# Designing a minibinder against a bacterial polysaccharide deacetylase family protein

A phenylalanine sits in a loop of our target, a bacterial protein of the divergent polysaccharide deacetylase family. Around it lie prolines, histidines and charged side chains, forming a site built mostly from loops. Every structure and outcome here is computed, and none comes from a binding measurement.

Target sequence: MPEEPRREKEPPPAPMPRLALIIDDGGYNVDKIKAIMEAGCPLTVAILPNTPHARETALLAHRGGAEVMLHLPMEPKESDRYSLEKDTVLSGMGKNEVQEILERGLKEIPHVRGVNNHMGSKATEDMRVMRALMEILKKEGLYFVDSHTSPRTVGPQAARQAGVAFGNNARFIDPAKDLGAIKKAIRLAMKKAKKEGKAIAIGHPHPLTARAIREMIPEIEAAGIKLVRASEVVG

Starting binder: SLAEAFREVFMELNNAYNDNKDRKDDDDDDDDDDDELDAKERGYKLLFDLYDAVIPRPSPAALEMLRALIERLR

Here is the predicted structure of the unmutated complex.
């Protein structure tokens, strides 16, 4: 019987590009978080500790199917520190101090799967404190998303050294309080997701952001992009 | 809030910087604009330094200056 020729295997189709939308600054207004979750897509909510509704927001988000993150205050390059929030991770802190801050935040905010930084333009440039943070996150099984509050962040390097699952913010979607501008920013995040296979974009619980996300869902789906939670795009 | 407005400006600056960085990474056929892309990157880094210098004492004038400079660099 003649041997059949070997068939060249076609490469498998590329996985659908994935886009994760993280909603920062949860914990102040439960109704605004409710409104954004009414978009009906997978979302991730990053919740500030020491806010009036931090725990309630986490319970609501988790019950509604959103992923929960700790939105960890980290030192900015501001010259004074008198306005810093309670439990802010500072440059120069040792592992024990960072651990105490993180433990308080995790106790207050249930269901946390990962951490991103609130502010942090100074702290994220400090390899000592970032290494300490990443070692704790590794031990706790938590991922990190760098919000990109400094172009000189050492977050990627520190996460790699510690073996922490990591992602970078590709874009803030709502610096302009304009529906068209927010939608344009979402389209740019979609372009990044298609190019890289995945992207993370950060927004805030504003009514126009909620509306923009809801109205963009058909366009995102038509583009062949899957909306996912942040844990599905970190690596 | 003035603090909110400064955070919005930072987000716009960061988005513009990342957009420029992504264009540099994509540009396989652009052989005559590498110096322009490098100049824009240097410009954005200068704008981050300027933001860092004004944020400890924020003012509406500093805010408008930053917005105008970001827009010119885009």

The binder has 74 residues, so any higher residue number belongs to the target. Its first helix runs past the target's Phe172, and its second faces Lys77 and Pro151. Each round mutates the parent, the best binder so far, and is compared with it.

## Round 1: Asn18Ile

Q: What does isoleucine do at position 18 of the first helix?

A: Predicted affinity increases. Asn18 only grazes the target's His148, Asn169 and Ala170, whereas Ile18 rests against His148 and Ala170. A branched hydrocarbon probably fills this spot better than a polar amide. Although the binder's Asp52 loses its salt bridge to Arg152, this design becomes the parent.

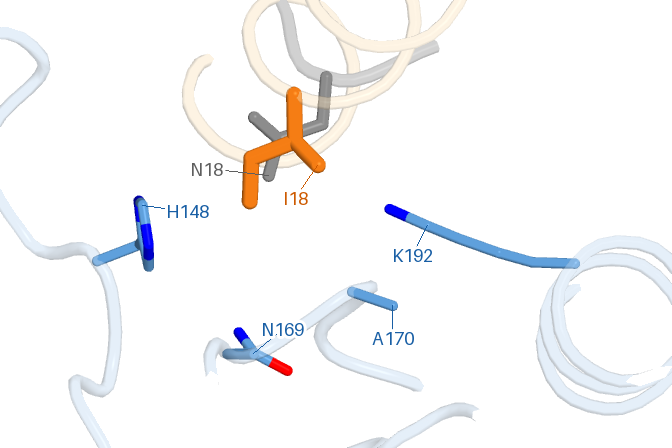
Asn18Ile near His148, Asn169 and Ala170, with the old side chain gray, the new one orange and target residues blue. Throughout, dashed lines are the polar contacts of just the one model drawn; the description keeps to bonds found in a majority of the models.

## Round 2: Phe48Leu

Q: How does leucine compare with phenylalanine in the second helix?

A: Predicted affinity decreases. Phe48 lies against the target's Pro151, but Leu48 finds no lasting partner. The binder shifts, bringing its Arg7 to Glu78 and Met119 while Tyr17 leaves Pro151 and Glu8 leaves Pro175. Phe48 stays.

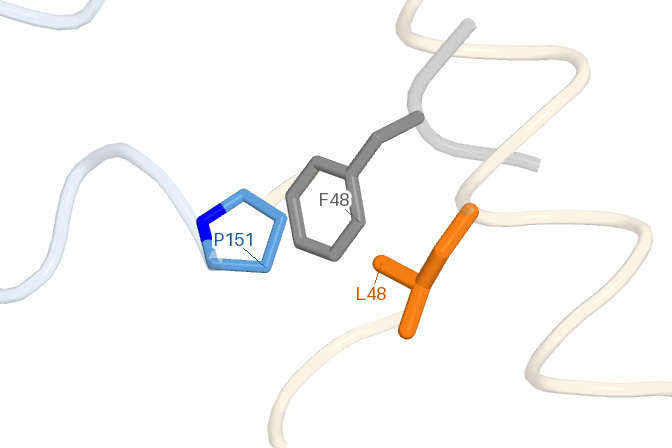
Phe48Leu beside the target's Pro151.

## Round 3: Asp19Arg

Q: What follows from reversing this charge in the first helix?

A: The reversal decreases predicted affinity. Asp19 forms a salt bridge with the target's Arg171; Arg19 merely brushes Leu188. Losing the ion pair and placing like charges nearby are plausible costs, and the parent stands.

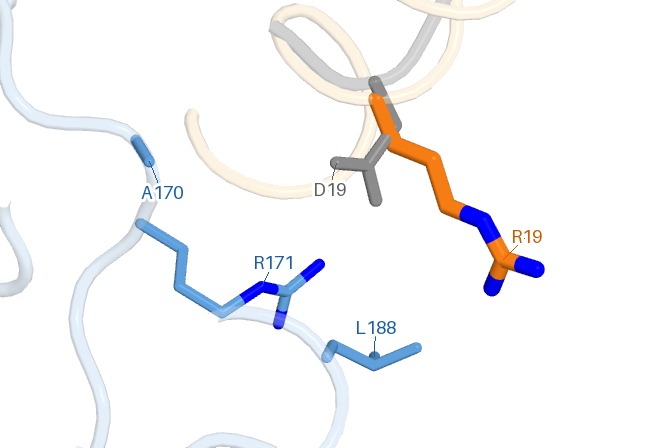
Asp19Arg with the target's Ala170, Arg171 and Leu188.

## Round 4: Phe48Met

Q: How does flexible methionine fare at position 48?

A: It decreases predicted affinity and is dropped. Met48 still reaches Pro151, yet the binder shifts again, and its Asn15 no longer nestles against Phe172. Together with the leucine result, this suggests that a flat aromatic ring against proline helps hold the pose.

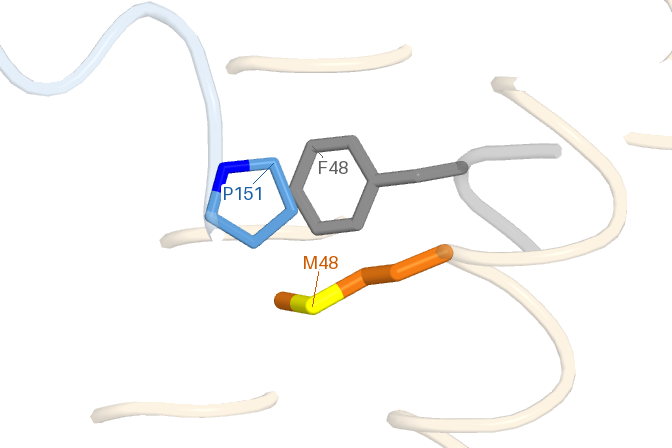
Phe48Met next to the target's Pro151.

## Round 5: Asp19Ser

Q: What happens with a small, neutral side chain at position 19?

A: Predicted affinity decreases, so Asp19 remains. Ser19 hydrogen-bonds to Arg171, apparently a poor substitute for a salt bridge. The binder's Ile18 also loses touch with His148.

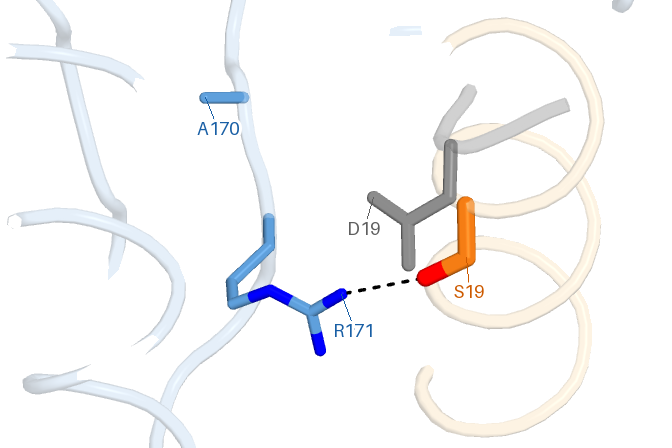
Asp19Ser near the target's Ala170 and Arg171.

## Round 6: Asn14Asp

Q: What if this first-helix amide becomes an acid?

A: Predicted affinity is essentially unchanged. Asp14 keeps Asn14's contact with Phe172 and adds packing and a hydrogen bond with His148. Elsewhere, Asp52 regains Arg152, but Tyr17 leaves Pro151 and Ile18 leaves Ala170. Gains and losses may cancel, and the parent keeps Asn14.

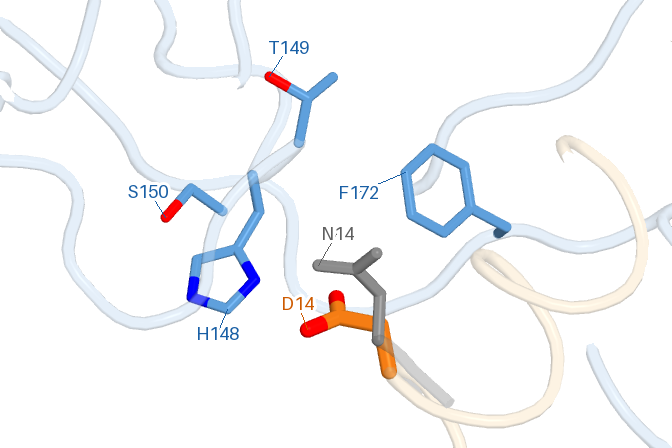
Asn14Asp among the target's His148, Thr149, Ser150 and Phe172.

## Round 7: Met11Gln

Q: What is the effect of glutamine at position 11?

A: The result is a decrease in predicted affinity. From the first helix, Met11 fits against the target's Phe172, Pro175 and His204, while Gln11 loses His204. This cluster of rings probably prefers a greasy thioether to an amide that is costly to strip of water. Met11 is retained.

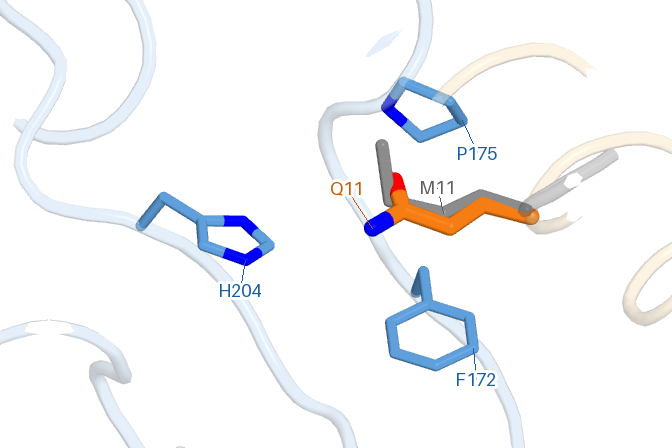
Met11Gln facing the target's Phe172, Pro175 and His204.

## Round 8: Glu8Asp + Ile55Arg

Q: What comes of one mutation in each helix?

A: Together they increase predicted affinity, and both carry forward. Asp8 preserves Glu8's contact with Pro175 and salt bridge to Lys177. Arg55 trades Ile55's contact with Glu78 for one with Pro76, plus a hydrogen bond to the Lys77 backbone. The binder's Glu4 loses its bridge to Lys177. The new hydrogen bond may help, but neither mutation can be credited alone.

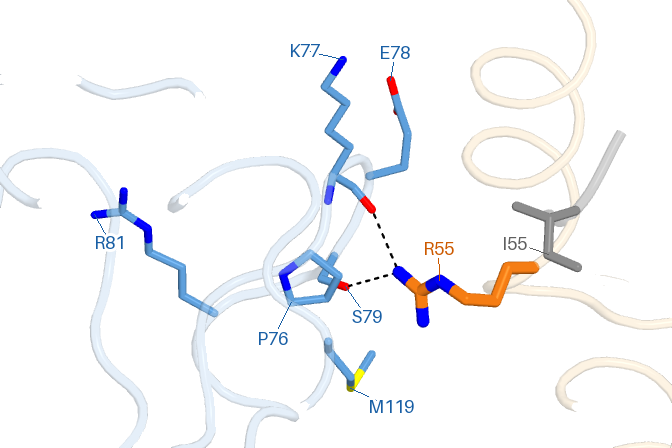
Ile55Arg beside the target's Pro76, Lys77, Glu78 and Ser79.

## Round 9: Ala53Leu + Arg55Lys

Q: How does this pair in the second helix perform?

A: Predicted affinity holds about steady, and neither is kept. Leu53, like Ala53, hardly reaches Glu78. Lys55 gives up the backbone hydrogen bond and only skims Pro76 and Lys77, while Asp52 picks up a contact with Glu78. That bond therefore seems dispensable, at least in this combination.

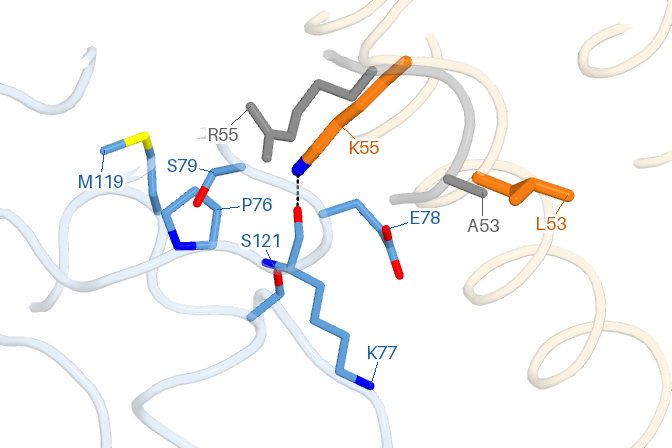
Ala53Leu + Arg55Lys near the target's Pro76, Lys77 and Glu78.

## Round 10: Asn15Asp

Q: What does an acid do at position 15 of the first helix?

A: Predicted affinity decreases sharply, and the mutation is discarded. Asn15 sits against Arg171 and Phe172 and hydrogen-bonds to the Phe172 backbone. With Asp15, no reliable binding pose emerges. Aspartate has a similar shape but lacks the amide's hydrogen-bond donor, which may be the problem.

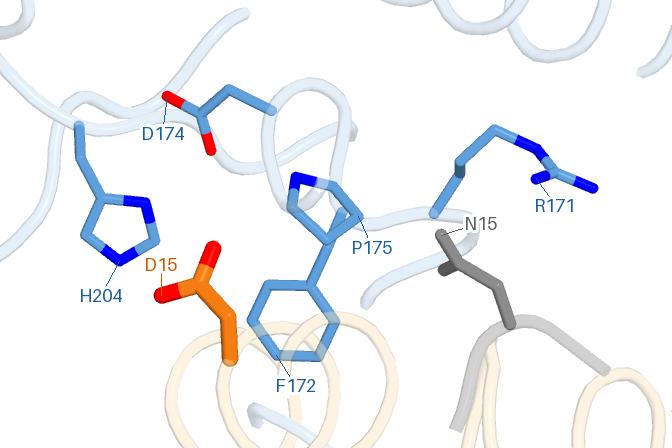
Asn15Asp laid onto the parent's pose, near the target's Arg171, Phe172 and Asp174.

## Round 11: Asp19Leu

Q: What about a hydrophobic side chain at position 19?

A: A large decrease in predicted affinity follows, so Asp19 stays. Leucine cannot form the salt bridge to Arg171, and the complex cannot be modelled with confidence. The contacts do not explain why it fares worse than even arginine.

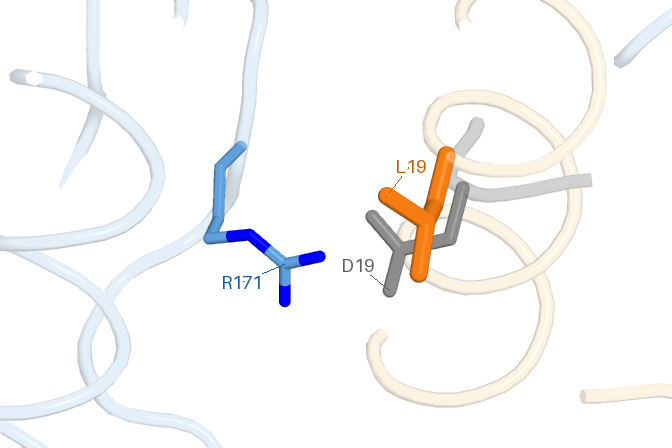
Asp19Leu with the target's Arg171.

## Round 12: Glu12Val + Asp19Glu

Q: What do these first-helix mutations do together?

A: They leave predicted affinity about the same and are not adopted. Val12 leans on Pro175 as Glu12 does, and Glu19 maintains the bridge to Arg171. Negative charge at position 19 appears to matter more than exact length.

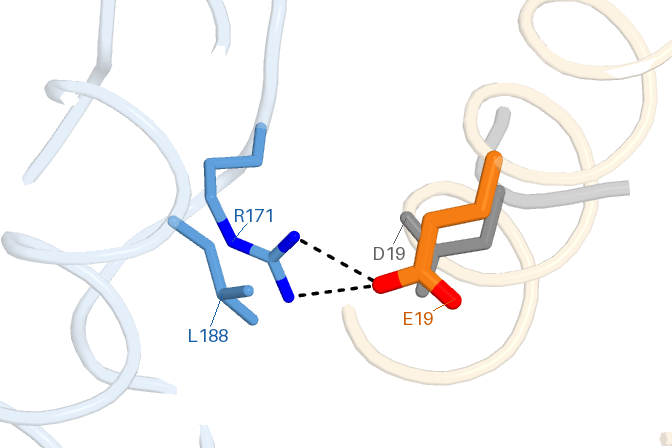
Asp19Glu near the target's Arg171 and Leu188.

## Round 13: Asp52Met

Q: How does methionine behave at position 52 of the second helix?

A: There is little change in predicted affinity. Asp52 touches the target's Lys77, and Met52 extends to Ser121 as well. Extra reach alone seems insufficient, and the parent is unchanged.

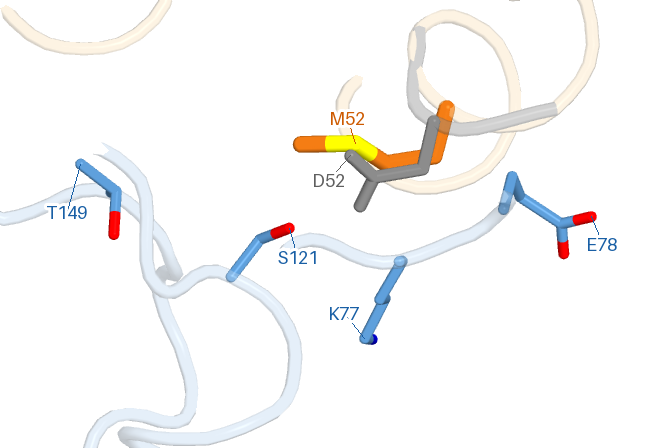
Asp52Met among the target's Lys77, Glu78, Ser121 and Thr149.

## Round 14: Asp52Tyr

Q: How does tyrosine behave at the same position?

A: Predicted affinity increases, giving a new parent. Tyr52 keeps Lys77, adds Glu78 and Ser121, and hydrogen-bonds to the Thr149 backbone. The binder's Tyr51 and Arg55 also settle against Glu78, though Arg55 loses its bond to Lys77. A broad ring tipped with a hydroxyl probably links these loops in a way methionine cannot.

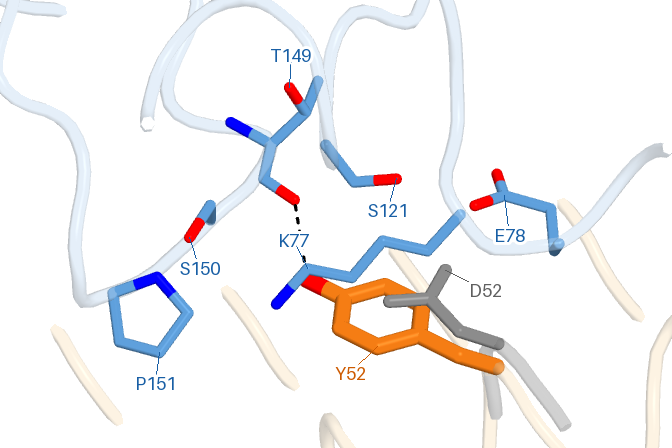
Asp52Tyr with the target's Lys77, Glu78, Ser121 and Thr149.

## Round 15: Asp8Ile + Asn15Glu

Q: What results from changing positions 8 and 15 together?

A: Predicted affinity decreases steeply, and both are rejected. Ile8 cannot reproduce Asp8's salt bridge to Lys177, and Glu15 lacks the amide that Asn15 offers the Phe172 backbone. No trustworthy pose is found. The result echoes Asn15Asp, but either mutation could contribute.

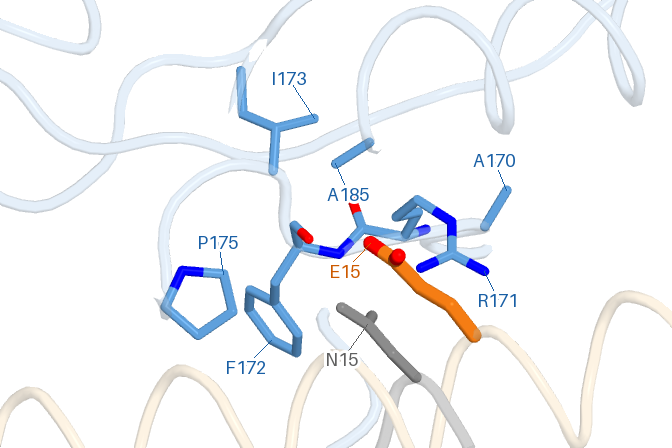
Asn15Glu laid onto the parent's pose, near the target's Arg171, Phe172 and Ile173.

## What this target wants

The best design comes from round 14 and carries Glu8Asp + Asn18Ile + Asp52Tyr + Ile55Arg. Its interface is confidently modelled, and its predicted affinity is far above the starting binder's.

Final binder: SLAEAFRDVFMELNNAYIDNKDRKDDDDDDDDDDDELDAKERGYKLLFDLYYAVRPRPSPAALEMLRALIERLR

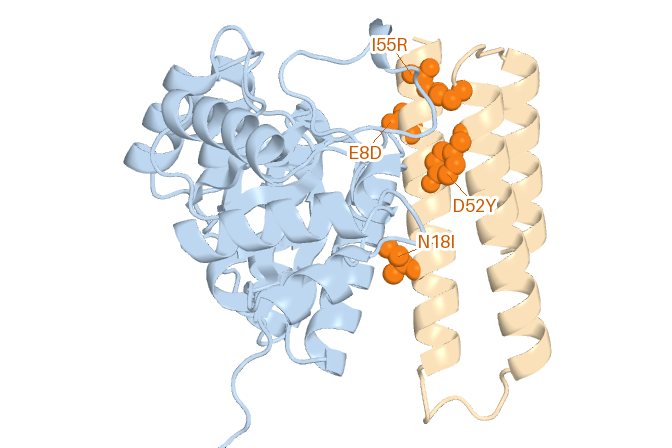
The final complex, with the target pale blue, the binder pale orange and side chains that differ from the start as orange spheres.

On the binder's first helix, the predictions favor nonpolar Met11 against Phe172, Pro175 and His204, and Ile18 against His148 and Ala170. Between them, they favor the Asn15 amide at the Phe172 backbone, and just beyond, an acid at position 19 for Arg171. Asp8, Asp22 and Asp26 pair with the target's Lys177, Lys192 and Lys195, though their individual worth is untested.

On the second helix, they favor aromatics: Phe48 on Pro151, and Tyr52 reaching from Lys77 to the Thr149 backbone. Positions 12, 14, 53 and 55 look more tolerant. The changes they disfavor are a polar amide at 11, an acid at 15, loss of the negative charge at 19 and an aliphatic replacement for the ring at 48.